# Editing a minibinder against a DUF3788 protein

The target is a DUF3788 domain-containing protein from Bacillota.

Target sequence: MLETIPNKEQIESLIGETAMEAWNEVIQFVESNYQFDPVWDEGGKYGVWEVKFRRSGRTLCAFYVKEGQFIVLVIFGKAERQKFELIQNEFSSKIIELYSNTRQYHDGKWLWINVSDMSLVEDIKRLIIIKKKPKRK

Starting binder sequence: NHPGLSPAEQEAEEARQAVAEEAVPELVGEASQDPAYRKMTKRQQVQVILRLLPPGMITPAIIRFVRQYIRIQRDFNGSEAADDEE

Folding the sequences together gives this model.
């Protein structure tokens, strides 16, 4: 567990302005649409910092902050794979390619999405929605 | 990582480490099918997985990777248990 949570300036200094635009959009989407709480930790192999969005022992998604970019982790089980595959033509080719190249383990399909600009933001929102329907406002 | 290694030696070590790191998800996935393993603490699970790796592959970096992978897997387990969730 981190003694000190990074602030926005520290995050932007690490990932850069372009990636920070995407970060703000995705984080705001999660915070606005889900009652999951951020849990910060050291990023280990995947970055300097990790933030997980957790509620009642479940994790919705995780973010890893590293130089020049951040990484989004979403893990799909069978139900999520079925939902994605029904609508996969609505995703960018980069996400379709990532999905097809991601190995299915017994622990699920671990989608590690590298983000350095806004190009994947809408795709990421849709992947999170597949993981869990947003709260009705 | 060894700072005194040549570029070629460092590249070879990194490749060897990548192979070891690629094996861990399969080992954890297979172990996780055993209810006895699922009841273990994180520390016990780490030891099980490390014992399944060839001794020559065990480095401080691999130990940190195994610990991190298992922590992430445990954190997502409720939603990732995946093929029977929902």

All structures and effects on binding described here come from a prediction model, and none from a laboratory experiment.

## 1. E86→L

The starting binder is our first template, the best design so far. Its C-terminal residue, E86, has no lasting contact with the target. What does E86→L do?

Result: Predicted binding is essentially unchanged, and we keep the template. Leucine finds no steady partner either, which probably makes the lost charge unimportant.

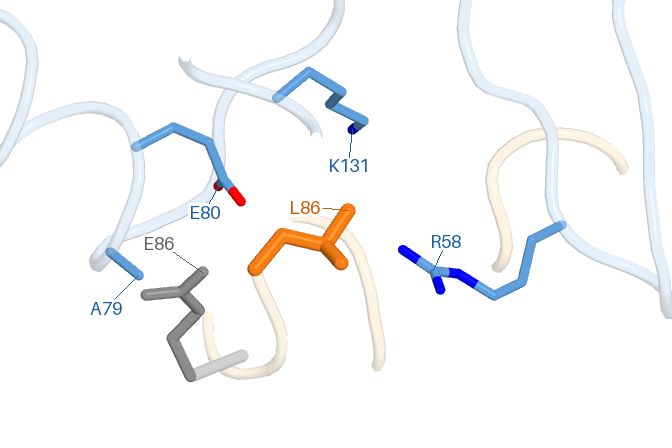
E86→L near target R58 and K131, with the old binder overlaid on the new pose, the old side chain in gray, the new one in orange and target residues in blue. Each close-up shows one of several predicted models, with close polar atoms joined by dashes; the text counts only contacts that most of the models share.

## 2. E85→D/E86→L

Binder E85 sits in the same tail and also lacks a steady partner. What happens when it is shortened alongside the leucine edit?

Result: Affinity is expected to hold level, so neither edit is kept. Both new residues remain unengaged, though the backbone of binder A82 gains a hydrogen bond to target R58.

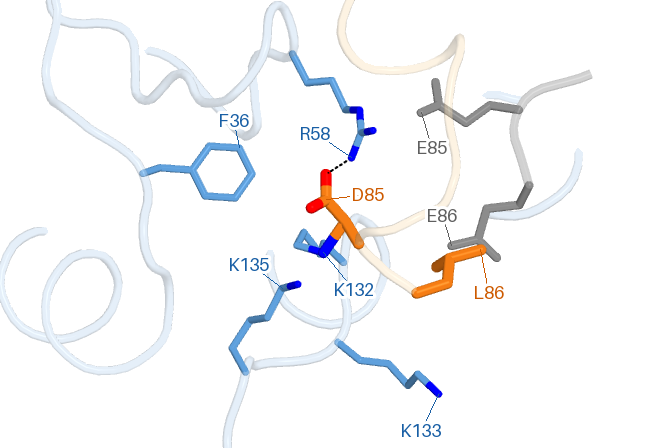
E85→D/E86→L near target R58, K132, K133 and K135, with the old binder overlaid on the new pose.

## 3. D83→L

Further up the tail, binder D83 forms a salt bridge with target R81 and a hydrogen bond to the backbone of target K78. How does a nonpolar side chain compare?

Result: The modelled interface is about as good as before, and the template stands. L83 lies against target R58, L60, K131 and K132, and its backbone hydrogen-bonds to both lysines. The tail seems to trade one set of contacts for another of similar value.

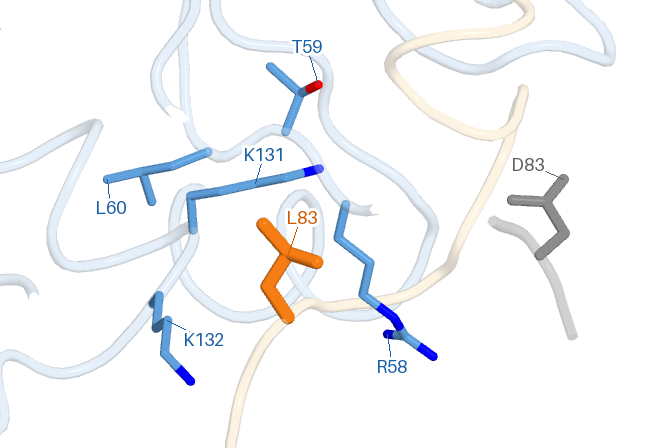
D83→L with target R58, L60, K131 and K132, the old binder overlaid on the new pose.

## 4. E26→D

In helix 1, binder E26 forms a salt bridge with target R103. What follows from shortening it by one carbon?

Result: The edit is predicted to have little effect on binding and is set aside. Aspartate keeps the salt bridge, suggesting that either acid can reach the arginine. Binder Q33 loses a hydrogen bond to target H106 at no apparent net cost.

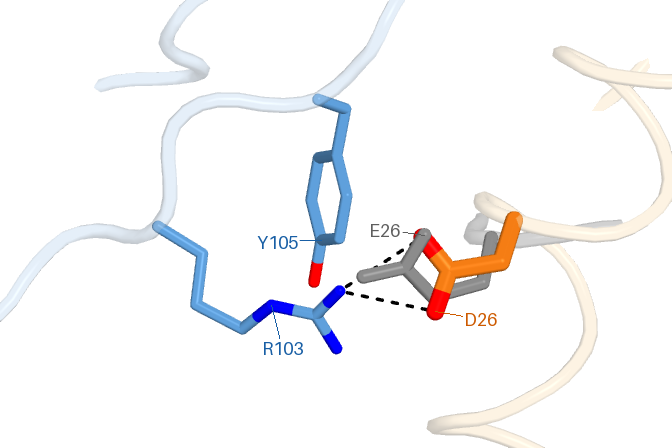
E26→D beside target R103 and Y105.

## 5. E21→D/F76→S

Binder E21, in helix 1, rests against target K45 and forms a salt bridge with it. Binder F76, in helix 4, nestles among T59, C61, A62, L73 and I75 on the target's strands. How does a mutant with smaller residues at both sites fare?

Result: The pair is predicted to diminish binding and is discarded. D21 retains the salt bridge, but S76 only grazes target I75 and K131. The pose shifts, and binder D75 loses some of its contacts with target K52 and R54, while binder D83 gains salt bridges to target R58 and K132. Emptying a largely hydrophobic pocket is the likelier cause, although the paired edits leave that unproven.

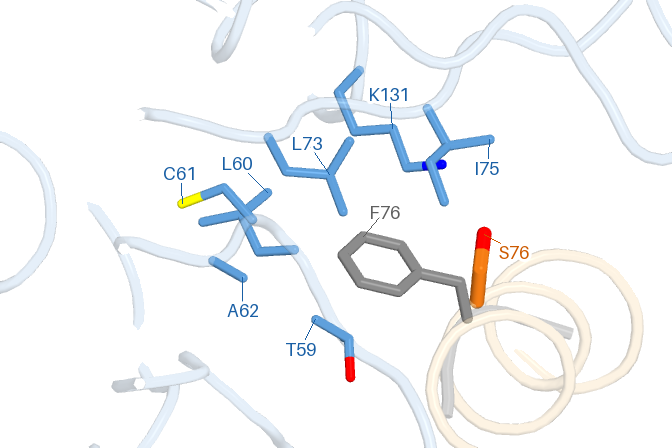
F76→S among target T59, C61, A62, L73 and I75.

## 6. F65→I

Binder F65, in helix 4, leans on target K45. What changes when a branched aliphatic side chain replaces the ring?

Result: The predicted stability of the complex hardly moves, so F65 stays. Isoleucine also meets K45, while binder Q68 loses contact with target G44. Either nonpolar side chain can plausibly cover the lysine's carbon chain.

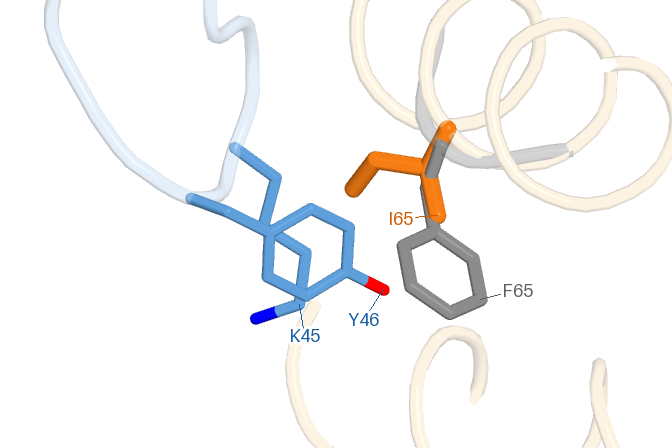
F65→I beside target K45 and Y46.

## 7. F76→T/S79→D

Binder F76 occupies the pocket around target L73 and I75. Just beyond helix 4, binder S79 hydrogen-bonds to the backbone of target T59, and its own backbone bonds to target K131. What do threonine and aspartate do here?

Result: This mutant is expected to reduce affinity sharply, and we drop it. The model cannot place the binder with confidence, so there are no new contacts to interpret. Threonine may be too small and polar for the pocket, as serine may have been, but the loss of S79 could also contribute.

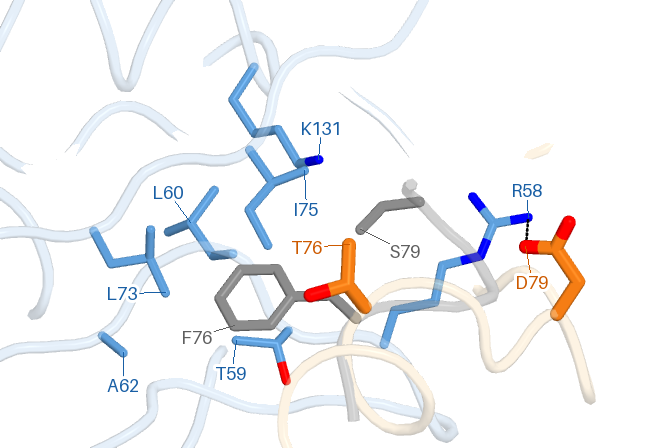
F76→T/S79→D with target T59, A62, L73, I75 and K131.

## 8. E80→S

Binder E80, in the tail, touches target D107, bringing like charges together. What is the effect of a small, neutral serine?

Result: No real change in affinity is expected, and the template remains. The pose shifts and S80 has no lasting target contact. Any relief from repulsion may be offset by the lost contact.

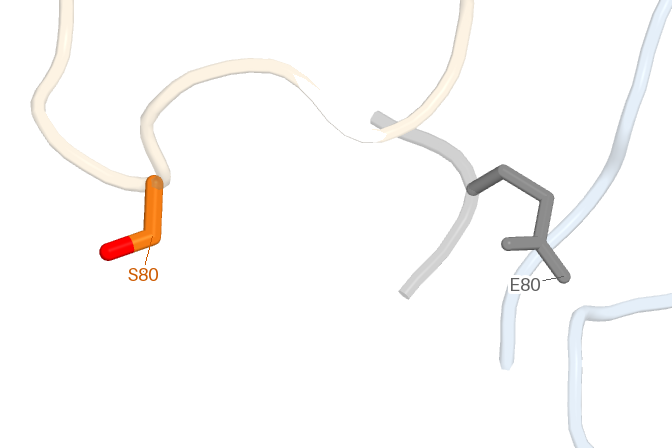
E80→S, with the old binder overlaid on the new pose and no target residue near enough to draw.

## 9. P25→M

Binder P25 lies within helix 1, against the ring of target Y105. How does methionine do in its place?

Result: P25→M is predicted to boost binding, and the mutant becomes the template. M25 still meets Y105, and binder E22 now touches target R103 and Y105, hydrogen-bonding to the tyrosine. Binder E21 no longer presses against target K45, and binder Q33 loses a hydrogen bond to target H106. Proline lacks the backbone NH that helices use for hydrogen bonding, so replacing it may let helix 1 settle better against this target loop.

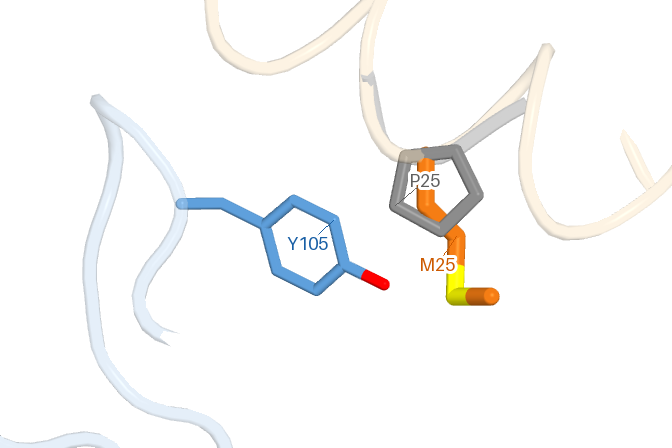
P25→M beside target Y105.

## 10. Q68→D

From helix 4, binder Q68 hydrogen-bonds to the backbone of target G43 and K45 and lies against G44 and Y46 in the same loop. What happens with aspartate?

Result: The modelled interface deteriorates badly, so Q68 stays. D68 keeps only the bond to K45, and contacts from binder E22 to target Y105 and from binder Q33 to target H106 are also lost. Glutamine can both donate and accept hydrogen bonds, whereas the shorter, charged aspartate can only accept them, which probably suits this stretch of backbone poorly.

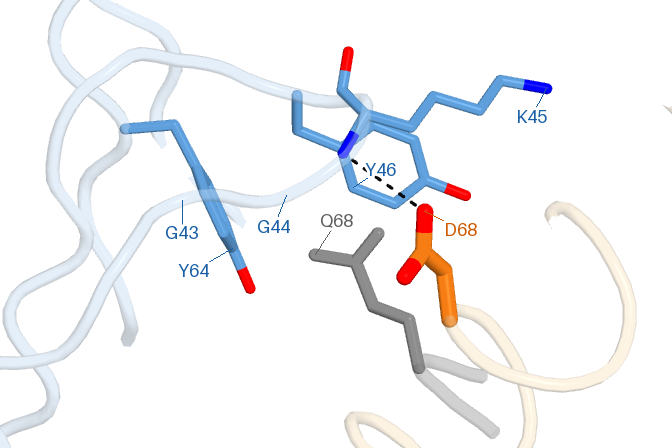
Q68→D at the target loop containing G43, G44, K45 and Y46.

## 11. G29→S

Binder G29, in helix 1, only brushes target H106 and D107. What does adding a small polar side chain do?

Result: Predicted binding stays about level, and the edit is not adopted. S29 touches target Y105 and hydrogen-bonds to the backbone of H106. However, the pose shifts and binder E22 no longer lies against target R103 and Y105, so gains and losses may cancel.

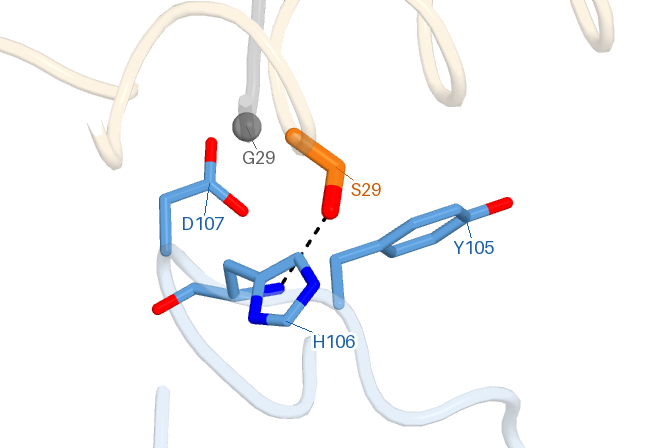
G29→S near target Y105, H106 and D107.

## 12. Q73→H

Binder Q73, in helix 4, rests against target D107 and W110. How does histidine compare?

Result: Q73→H is predicted to destabilize the complex severely and is rejected. H73 touches both residues and even adds a hydrogen bond to D107. Elsewhere, binder E22 loses contact with target R103 and binder Q68 with target G44, while binder D75 gains contact with target R54. These modest changes do not explain so large a drop.

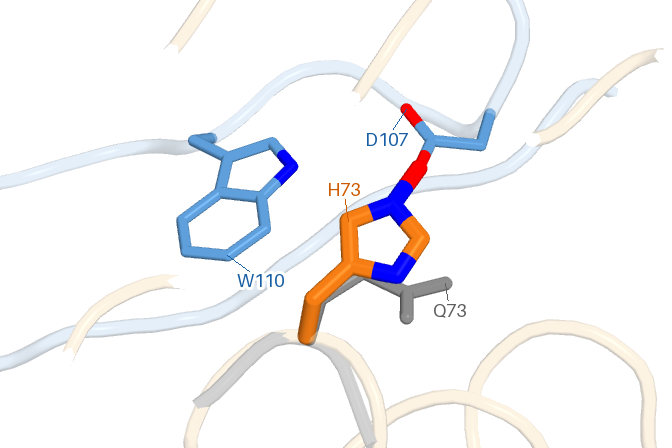
Q73→H beside target D107 and W110.

## 13. Y69→R

One helical turn away, binder Y69 lies against target W110. What comes of exchanging its ring for a long, positive side chain?

Result: The edit is expected to enhance affinity and joins M25 in the template. R69 keeps the W110 contact and adds a salt bridge to target D107. Binder M25 now reaches W110 as binder Q73 eases away, and binder E21 again rests on target K45. Arginine likely suits this spot because it can lie along an aromatic ring while offering charge to a nearby acid.

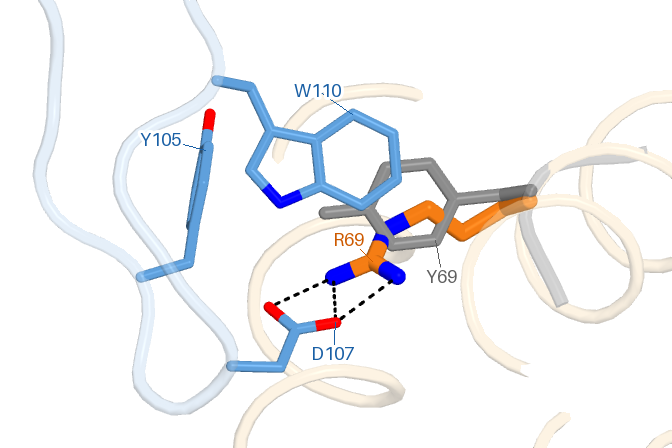
Y69→R with target Y105, D107 and W110.

## 14. Q33→E/E86→K

Binder Q33, in helix 1, touches target H106 and hydrogen-bonds to its backbone, while binder E86 has no steady partner. What do these two changes of charge do?

Result: The modelled interface neither improves nor deteriorates appreciably, and both edits are left behind. E33 still touches H106, now bonding to its side chain, and binder Q73 gains a hydrogen bond to target D107. K86 remains unengaged. Glutamate's similar length probably lets it stand in for glutamine.

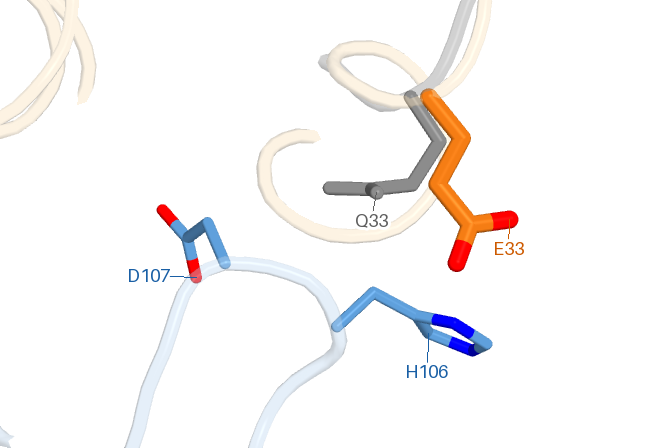
Q33→E beside target H106 and D107.

## 15. Q33→N/Q73→K

In the current template, binder Q33 engages target H106, while binder Q73 makes only glancing contact with target D107 and W110. How does the mutant with asparagine and lysine fare?

Result: Predicted binding diminishes greatly, so both glutamines stay. The shorter N33 hardly reaches H106, while K73 lies against D107 and W110 and hydrogen-bonds to the D107 backbone. The earlier histidine result casts suspicion on position 73, but the weakened H106 contact could share responsibility.

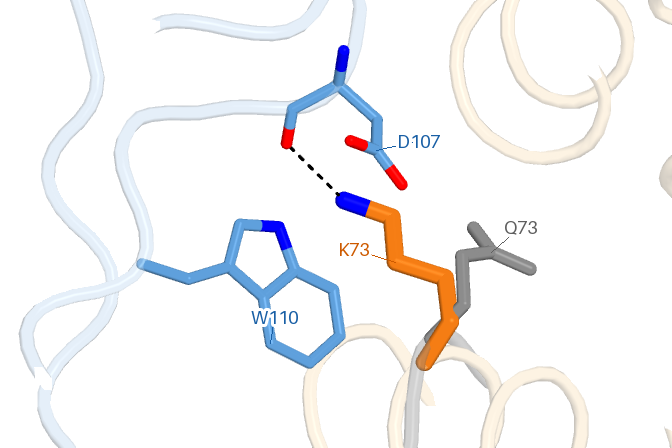
Q73→K beside target D107 and W110.

## 16. E26→Y

Binder E26 now touches target R103 and Y105, with its salt bridge to the arginine intact. What does an aromatic residue do here?

Result: Expected affinity is much the same, and E26 is retained. Y26 only skims Y105 and the salt bridge is gone. Binder Q73 gains a hydrogen bond to target D107, and binder Q33 switches its bond from the backbone of target H106 to the side chain. With aspartate and tyrosine both tolerated, the salt bridge appears dispensable.

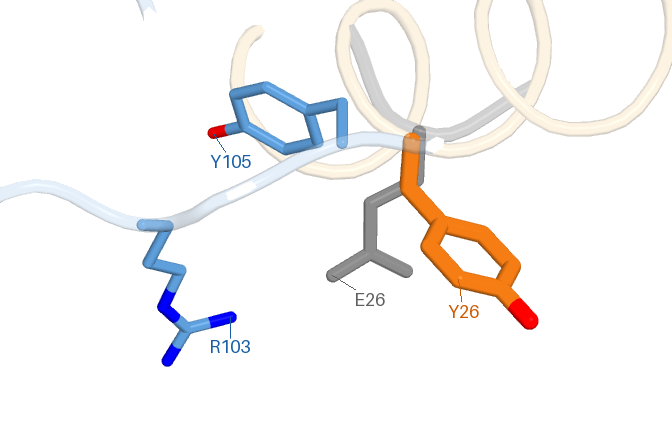
E26→Y near target R103 and Y105.

## 17. M25→K/A82→E

Binder M25 touches target Y105 and W110, and binder A82, in the tail, lightly brushes target R58. What happens when both become charged?

Result: Together the edits are predicted to stabilize the complex, giving a new template. K25 keeps only the Y105 contact, and E82 has no steady partner. Binder Q73 hydrogen-bonds to target D107 and returns to W110, while binder R69 loses its salt bridge to D107. Lysine, like methionine, offers a long, helix-friendly chain to lay against tyrosine. Still, the contacts do not clearly explain the gain, and neither edit can be credited alone.

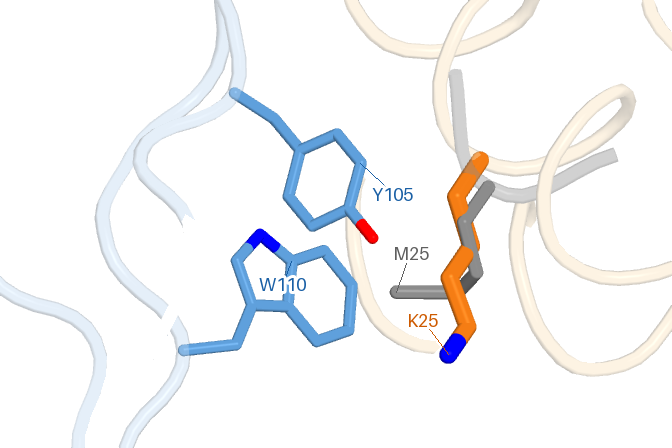
M25→K beside target Y105 and W110.

## The best design

The best design differs from the start by P25→K/Y69→R/A82→E. It is predicted to bind far better than the starting binder, and its interface is modelled with confidence.

Final binder sequence: NHPGLSPAEQEAEEARQAVAEEAVKELVGEASQDPAYRKMTKRQQVQVILRLLPPGMITPAIIRFVRQRIRIQRDFNGSEAEDDEE

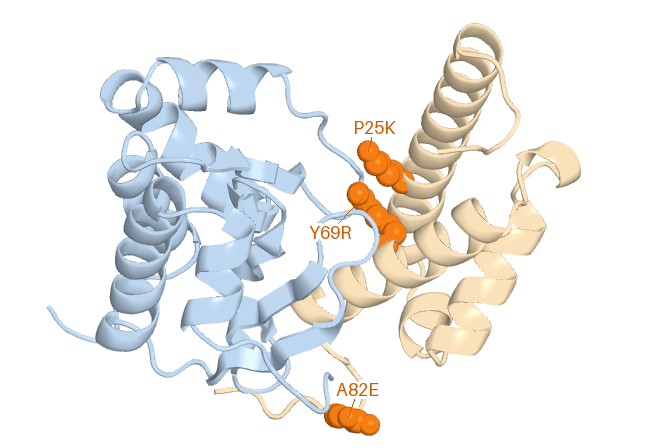
The final complex, with the target in pale blue, the binder in pale orange and side chains that differ from the start as orange spheres.

## What this target wants

The predictions favor a binder anchored by helix 4. They support a large hydrophobic side chain at binder position 76, among target T59, C61, A62, L73 and I75, and glutamine at 68 to hydrogen-bond with the backbone of target G43 and K45. Arginine is preferred to tyrosine at 69, against target W110, although its salt bridge does not persist. Glutamine is favored at 73, beside target D107 and W110.

Binder I72 covers target Y46 and W110, binder R71 pairs with target D41 and E50, and binder D75 pairs with target K52 and R54. These suggest a need for nonpolar, positive and negative side chains respectively, but none was edited.

On helix 1, the predictions favor a long, flexible side chain at 25 against target Y105, and accept glutamine or glutamate at 33 against target H106. Binder E21 and E22 complement target K45 and R103. Positions 26, 29 and 65 tolerate the edits tried, as do tail positions 80, 83, 85 and 86.

The modelled outcomes argue against proline at 25, aspartate at 68 and histidine at 73. Small polar residues at 76, and the combination of asparagine at 33 with lysine at 73, also look best avoided, though that evidence comes only from paired edits.